Reshaping a nanobody against a bacterial globin

The surface this nanobody covers is a group of helices and connecting loops on a globin from an Alphaproteobacteria bacterium. It mixes aromatic and aliphatic side chains with several charged ones.

Target sequence: MNLDPAEKAVLRDSFAALQPYAEQASVEFYETLFELDPRLRGLFRDDLQGQGMRFMTALGLVVGLLDDPQRLQRRLQDLGRAHAAFGLTAQDYQTMSEAFYITLRQTLGPELAPEAGRAWRRAFTMMCEAMLAAGRD

Starting nanobody: QVQLVESGGGLVQAGGSLRLSCAASGSLLSFGIVGWYRQAPGKERELVAAININIPATYYADSVKGRFTISRDNAKNTVYLQMNSLKPEDTAVYYCAASKLFDVDPYWGQGTQVTVSS

Structure prediction before any mutation:
């Protein structure tokens, strides 16, 4: 995962800004995700109770390791292998990326700079590629 | 809190078979994936096999494909690992782990020892 320093700063700042609203954002993410692709509801059917925060926690792992790309790669490989049996496709990850961006905009409002949108899209693309490649190992 | 208890480990001759069980104290339907991991002495813990609780999807590491079969019985809240054609290199502590989608820290069992003698 090789993002430039400005992109890393944008990811850290926007993720930190999201944290006070994490529960609301988690609900909005799932509602948006299922609106974009109702078939994904089956993956979360029994997973909507308790902490709605696992996706946010996984993104927190990525954000927390932006300056340690070897460790980030290892953790994404482990996560991708653990998730191989979920059957997620590249399109599914793209839909999740879109749902997250919509959620980020709705939660943080018009102050969200265009740089944040592009930075998160690039981070998602890199994460998706690493996770899917690990699942094929 | 869900607790996972592994059983079925033991000593077996090379070429033999064992069946491991992972019994959950609560419903497995609240998880998306149950996996079997193993850790040999001096090595990192590695994923061996995983099963989706909600759809018919499985994963196997290349080192065990064709020899190990993971299965589930949702009514008993139990996941099984049938291990056939065992080799000495399969010797390890085997752990069951349950996780939800995007969980970075699964719930771990305490492990069961499998020893394969030559």
């Amino acid at each position: 995962m090789n993002l430039d320093p400005a992109e890393k700063a944008v990811l850290r700042d926007s993720f930190a800004a999201l944290q006070p609203y994490a529960e609301q954002a988690s609900v909005e993410f799932y509602e948006t995700l299922f609106e974009l692709d109702p078939r994904l509801r089956g993956l979360f059917r029994d997973d909507l109770q308790g902490q709605g925060m696992r996706f946010m926690t996984a993104l927190g792992l990525v954000v927390g390791l932006l300056d340690d790309p070897q460790r980030l790669q290892r953790r994404l490989q482990d996560l991708g292998r653990a998730h191989a049996a979920f059957g997620l496709t590249a399109q599914d990850y793209q839909t999740m990326s879109e749902a997250f961006y919509i959620t980020l905009r709705q939660t943080l409002g018009p102050e969200l700079a265009p740089e944040a949108g592009r930075a998160w899209r690039r981070a998602f693309t890199m994460m998706c590629e690493a996770m899917l490649a690990a699942g094929r190992d | 809190q869900v607790q996972l208890v592994e059983s079925g480990g033991g000593l077996v001759q090379a070429g033999g078979s064992l069946r491991l069980s992972c019994a959950a104290s609560g419903s497995l339907l609240s998880f998306g994936i149950v996996g079997w991991y193993r850790q040999a002495p001096g090595k990192e813990r590695e994923l061996v096999a995983a099963i989706n609780i909600n759809i018919p999807a499985t994963y196997y590491a290349d080192s065990v494909k064709g020899r190990f079969t993971i299965s589930r019985d949702n009514a008993k809240n139990t996941v099984y690992l049938q291990m056939n054609s065992l080799k000495p290199e399969d010797t390890a502590v085997y752990y069951c782990a349950a996780s939800k989608l995007f969980d970075v820290d699964p719930y771990w069992g305490q492990g069961t020892q499998v020893t394969v003698s030559s």

Every structure and binding outcome described here is computed, and none is measured. Numbering runs sequentially along each chain, without an antibody scheme.

At the start, the binder's CDR3 loop lies against target F44, R54 and F55, while CDR1 and CDR2 meet target A84 to F86. Each candidate is made from the reference, the best design so far, and its substitutions carry forward only if it replaces that reference.

Would L29I, G32L and D103I make the binder better? Binder L29 and G32 graze target D46 and F86, respectively, and D103 rests against target R54.

Prediction: Probably not; it looks far worse, with no reliable bound pose. Removing an acid beside arginine may be costly, as may crowding the glycine site, but the effects cannot be separated.

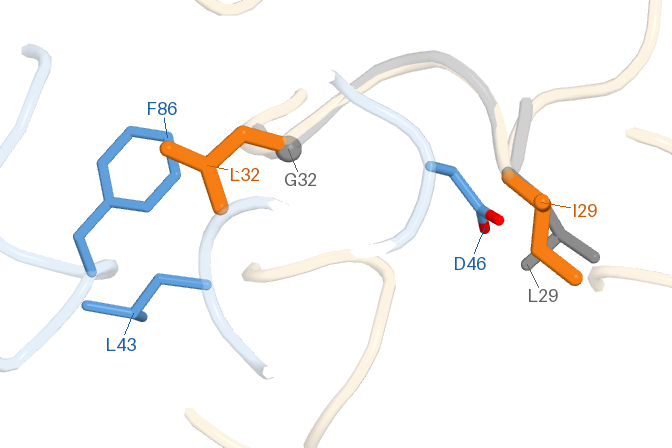
G32L and L29I laid onto the earlier pose, with old side chains gray, new ones orange, and target L43, D46 and F86 blue. Dashes in these pictures mark polar contacts in a single prediction; the description keeps to bonds found in a majority of the models.

If I55V and V104E were the only differences from the reference, would binding remain the same? Binder I55 has no lasting contact, while V104 touches target A58 and L61.

Prediction: No, it is expected to decrease. No clear pose emerges, plausibly because glutamate brings a charge to a nonpolar patch.

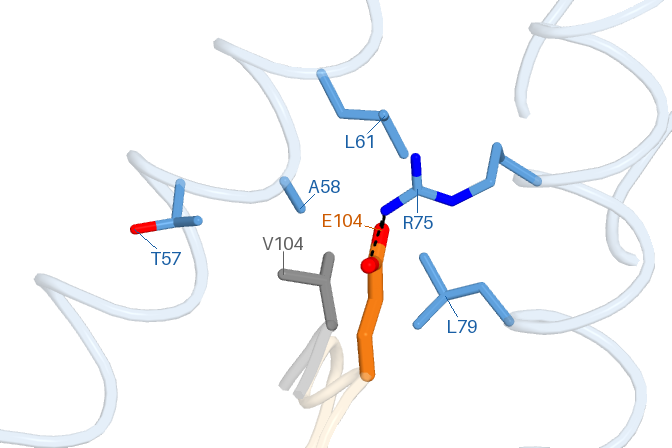
V104E beside target T57, A58, L61, R75 and L79.

Do G32L and T58L weaken or strengthen the association? Binder G32 brushes target F86, and binder T58 brushes target A85.

Prediction: They weaken the modelled association and leave the pose uncertain. G32L appears in both this setback and the first, hinting at limited room, though it is not tested alone.

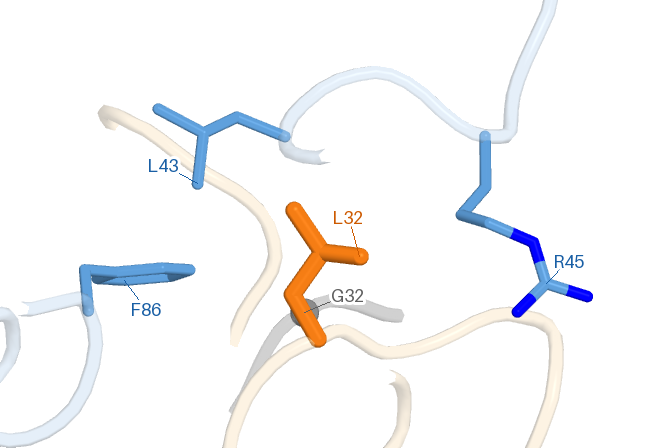
G32L near target L43, R45 and F86.

Is the candidate with L29M, I55V and T58E affinity-enhancing, affinity-reducing or neutral? Binder L29 and T58 only skim target D46 and A85, and I55 has no steady partner.

Prediction: About neutral in computed affinity. Binder M29 and V55 make no lasting contacts, and E58 still skims target A85. These peripheral positions seem to tolerate the changes, and the reference stays.

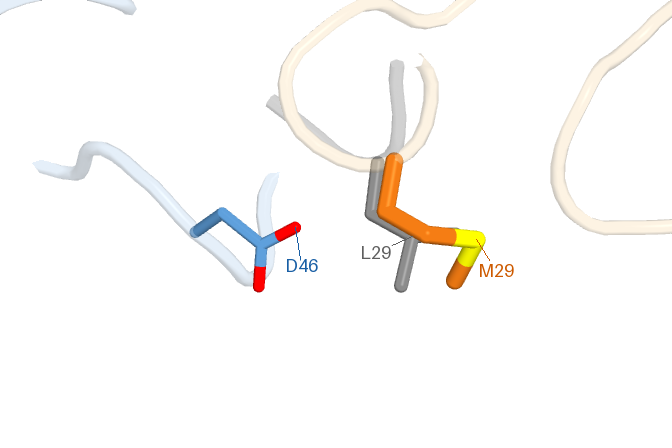
L29M with target D46.

Would L29H and G32Y improve the binder? The original residues lightly touch target D46 and F86, respectively.

Prediction: Probably not; it looks worse, and no dependable pose forms. Tyrosine may be too bulky for the glycine site, although histidine could also contribute.

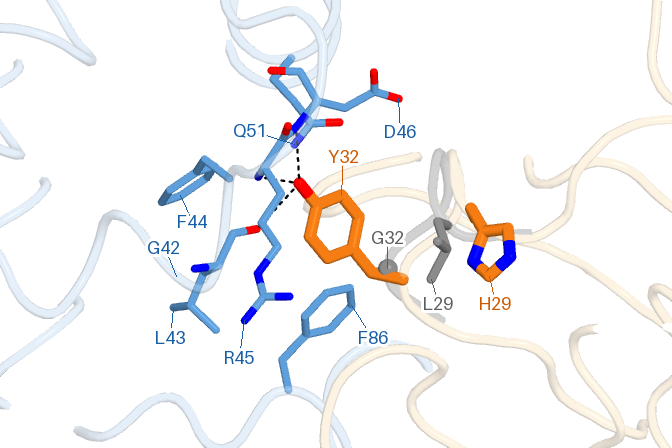
G32Y and L29H near target L43, R45, D46 and F86.

With A57N, L101F and F102W, would binding remain the same? Binder A57 grazes target A85, and L101 lies against target L43, F44 and F86. Binder F102 contacts target F44, F55 and M96, while its backbone hydrogen-bonds to target H83.

Prediction: No, it is predicted to increase, and this candidate becomes the reference. Binder N57 rests on target A85 and hydrogen-bonds to its backbone. F101 keeps leucine's partners and adds target H83, L88 and M96. W102 gives up target F44 but retains the other contacts and reaches target R54, A58, L79, Y93 and M131. Larger rings probably fill a mostly hydrophobic pocket more completely while asparagine secures its rim, but no single substitution can claim the gain.

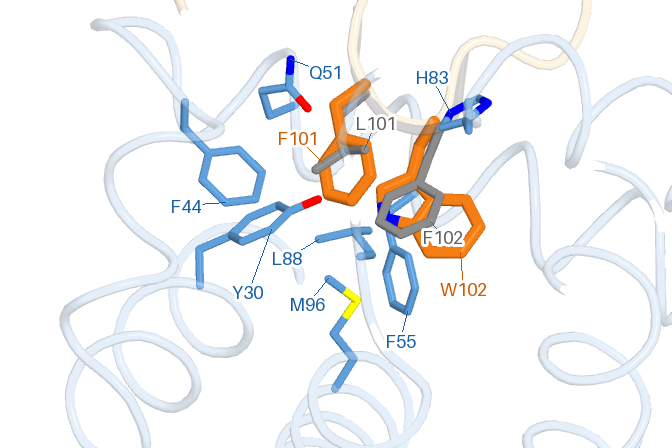
F102W and L101F among target F44, F55, H83, L88 and M96.

Do K100E and W102Y weaken or strengthen the association? Binder K100 lies against target R54 despite their like charges, and W102 reaches target Y93 and M131 in the pocket.

Prediction: They greatly weaken the predicted association, leaving no reliable pose. Glutamate might seem a good partner for arginine, so either that expectation is too simple or losing tryptophan's reach outweighs it.

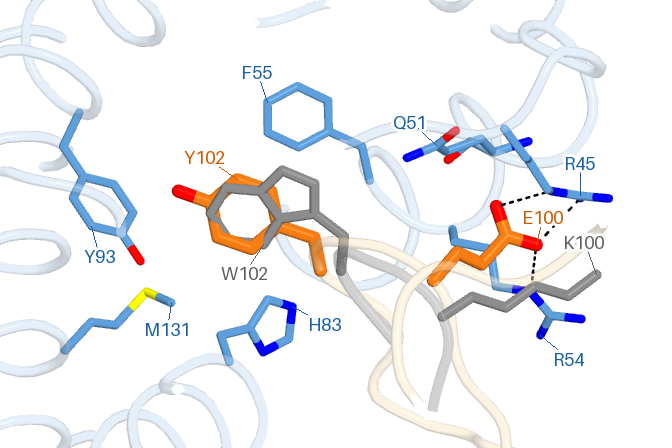
W102Y and K100E with target R54, F55, Y93 and M131.

Is N52D with W102F affinity-enhancing, affinity-reducing or neutral? Binder N52 touches target A85 and hydrogen-bonds to its backbone, while W102 spans the pocket from target F55 to M131.

Prediction: Sharply affinity-reducing, as modelled, with the pose unresolved. Aspartate cannot donate a side-chain hydrogen bond as asparagine can, and phenylalanine fills less space. Either could matter.

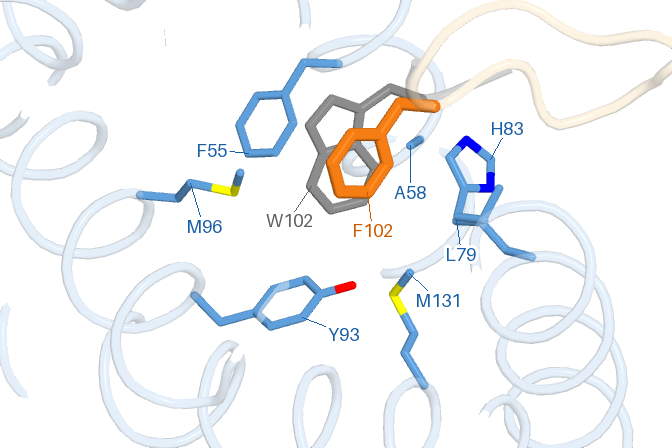
W102F among target F55, L79, Y93, M96 and M131.

Would L29F and K100I make the binder better? Binder L29 now grazes target R45, and K100 sits against target R54.

Prediction: Probably not; it looks worse. Binder F29 makes a backbone hydrogen bond to target R45, and I100 touches target Q51 and R54. However, binder N52 loses its hydrogen bond to target A85, and both N52 and N57 stop packing there. The local gains may come at the rim's expense.

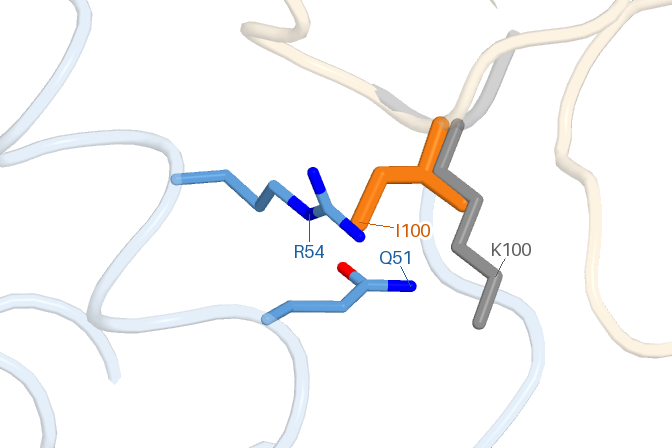
K100I beside target Q51 and R54.

If L29G, A50I and V104N were the only differences, would binding hold steady? Binder L29 and A50 brush target R45 and A85, respectively, while V104 contacts target A58 and L61.

Prediction: No, computed binding falls steeply, and no trustworthy pose remains. A polar replacement for V104 again accompanies a loss, suggesting that this patch prefers a nonpolar partner, though the other substitutions may share the blame.

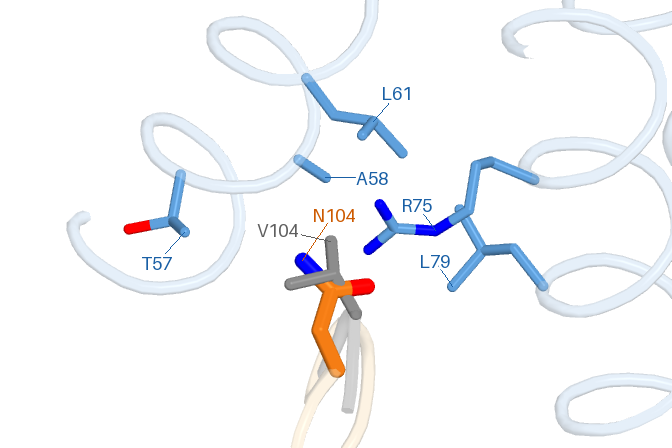
V104N near target T57, A58 and L61.

Do S99L and W102F weaken or strengthen the association? Binder S99 has no stable contact, whereas W102 reaches as far as target Y93 and M131.

Prediction: They strengthen the modelled association, and both enter the new reference. Binder L99 settles against target A82 and H83, and binder I33 also gains H83. F102 keeps target R54, F55, M96 and the backbone bond to H83, but loses tryptophan's other partners. The added packing may offset the smaller ring, though neither change is isolated.

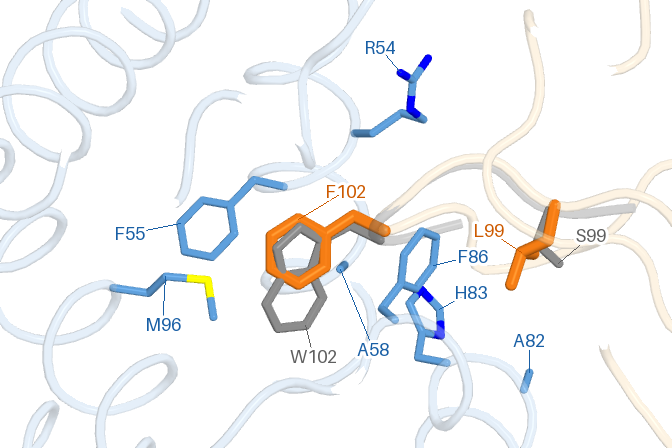
W102F and S99L with target F55, A82, H83 and M96.

Are N57L and L99F together affinity-enhancing, affinity-reducing or neutral? Binder N57 hydrogen-bonds to the backbone of target A85, and L99 lies on target A82 and H83.

Prediction: Expected to be strongly affinity-reducing, with no convincing pose. Leucine cannot reproduce asparagine's side-chain hydrogen bond, a plausible cost, and the rigid ring at binder position 99 may fit differently.

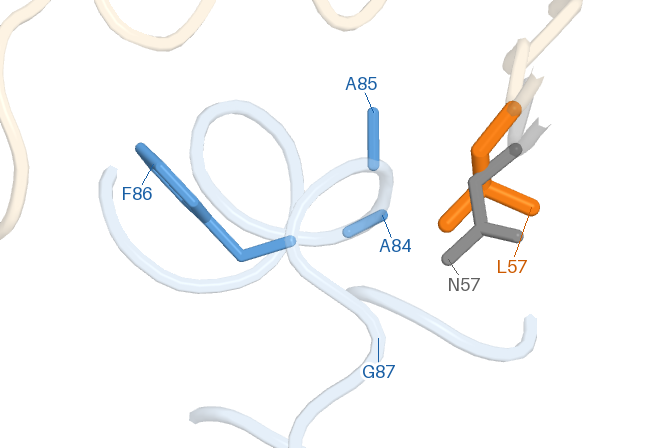
N57L beside target A84, A85, F86 and G87.

Would L29V and F102W improve the binder? Binder L29 has no steady contact in this reference, and F102 touches target R54, F55 and M96.

Prediction: Probably, yes, and this candidate becomes the reference. Binder V29 only grazes target R45, while W102 regains target A58, L79, Y93 and M131, now with L99 in place. Fuller occupation of the pocket is a reasonable explanation, although valine's share is unknown.

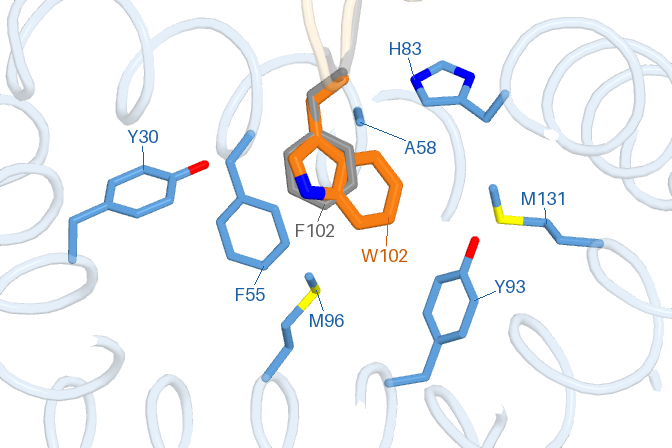
F102W among target Y30, F55, A58, Y93 and M131.

With W102Q, D103S and D105K, would binding remain the same? Binder W102 fills the pocket, while D103 and D105 form salt bridges with target R54 and R75, respectively.

Prediction: No, it is predicted to drop greatly. Binder Q102 hydrogen-bonds to target Y30, touches F44 and F55, and keeps the backbone bond to H83. Both salt bridges vanish, with S103 making only glancing contacts and K105 no steady ones. A new hydrogen bond apparently cannot repay the lost packing and charge pairing.

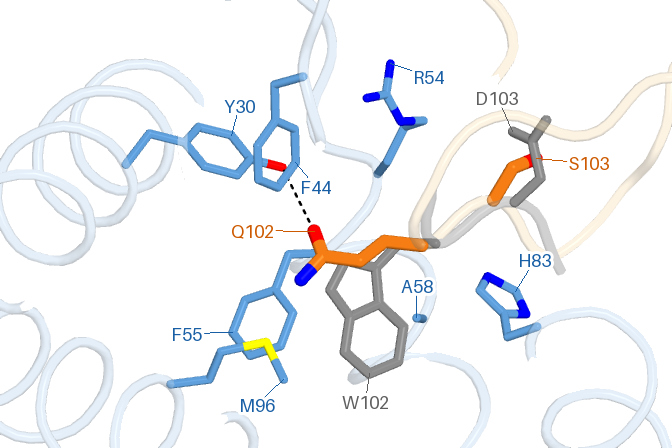
W102Q and D103S with target Y30, F44, R54, F55 and H83.

Do L99W and K100F weaken or strengthen the association? Binder L99 contacts target A82 and H83, while K100 touches target R54 and now forms a salt bridge with target D46.

Prediction: Neither; modelled binding is about the same, so the reference stays. Binder W99 rests on target A82 and hydrogen-bonds to its backbone, and F100 keeps target R54 but loses D46. Elsewhere, binder K65 gains a hydrogen bond to the backbone of target D137, while binder I33 and V104 lose some packing. Gains and losses seem to cancel.

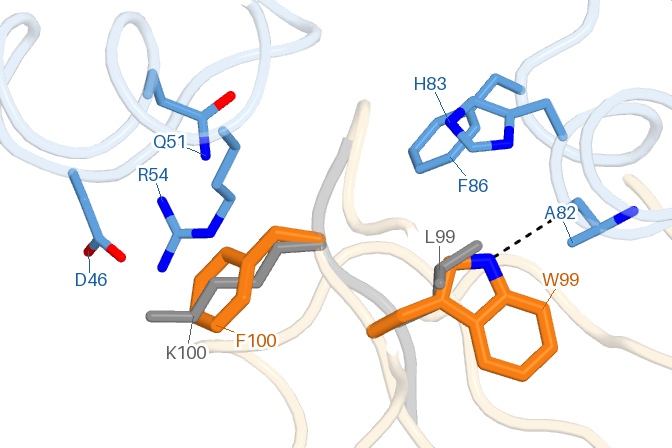
K100F and L99W near target D46, R54, A82 and H83.

Is Y59T with W102Y affinity-enhancing, affinity-reducing or neutral? Binder Y59 lies against target R81 and A84, and W102 occupies the pocket.

Prediction: Strongly affinity-reducing, as computed. Binder T59 keeps target A84 and hydrogen-bonds to the backbone of A85, but loses R81. Y102 no longer reaches target A58, L79, Y93 or M131. Shrinking both side chains probably sacrifices too much packing.

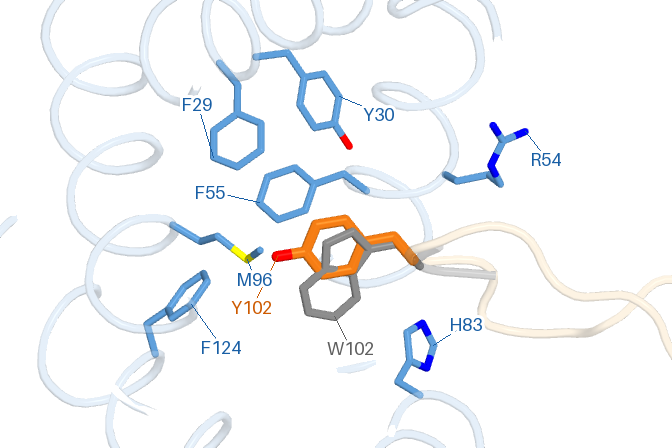
W102Y among target Y30, R54, F55, H83 and M96.

Would G32N and K100F make the binder better? Binder G32 skims target F86, and K100 pairs with target D46 while touching R54.

Prediction: Probably not; it looks worse. Binder N32 hydrogen-bonds to the backbone of target L43 and rests on F86, and F100 contacts target R45 and R54. However, the salt bridge goes, binder L99 leaves target A82 and H83, and binder I33 also leaves H83. Replacing glycine may displace neighbouring residues, though the lost lysine could matter too.

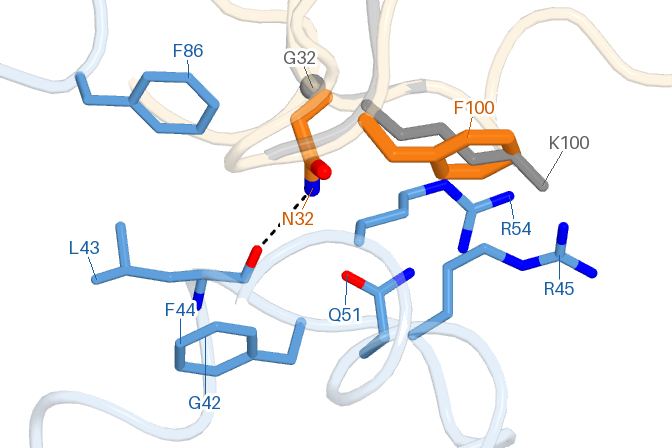
K100F and G32N near target L43, R45, R54 and F86.

The best design overall carries L29V, A57N, S99L, L101F and F102W. It is predicted to bind far better than the starting nanobody, with moderate confidence in its modelled interface.

Final nanobody: QVQLVESGGGLVQAGGSLRLSCAASGSLVSFGIVGWYRQAPGKERELVAAININIPNTYYADSVKGRFTISRDNAKNTVYLQMNSLKPEDTAVYYCAALKFWDVDPYWGQGTQVTVSS

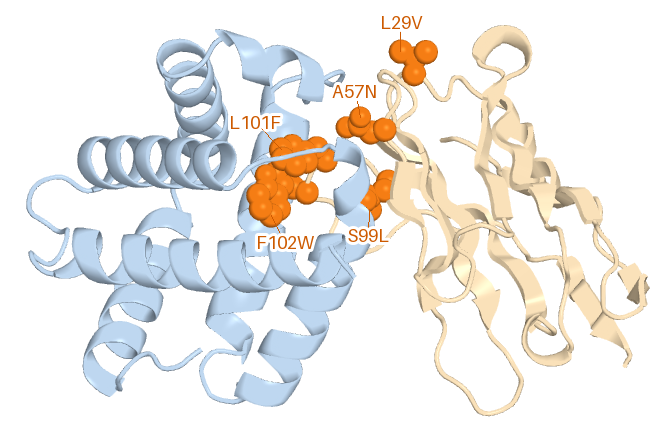
The whole final complex, with the target pale blue, the binder pale orange and the side chains that differ from the start as orange spheres.

What does this target want from a binder? The predictions favor a hydrophobic CDR3 tip, with binder F101 against target L43, F44 and F86, and W102 reaching target Y93 and M131. Phenylalanine is workable at 102 but fills less of the pocket. Alongside these, binder L99 covers target A82 and H83, and nonpolar V104 suits target A58.

Around the pocket, they favor binder amides N52 and N57 bonding to the backbone of target A85, and aromatic Y59 against target R81 and A84. Binder K100, D103 and D105 supply opposite charges to target D46, R54 and R75, respectively. Binder position 29 makes little contact.

Because substitutions always come in groups, the cautions are inferences. The predictions favor keeping binder G32 small, avoiding polar replacements at 102 and 104, and preserving the rim's hydrogen bonds and salt bridges, since a new contact seems to help little when it costs existing ones.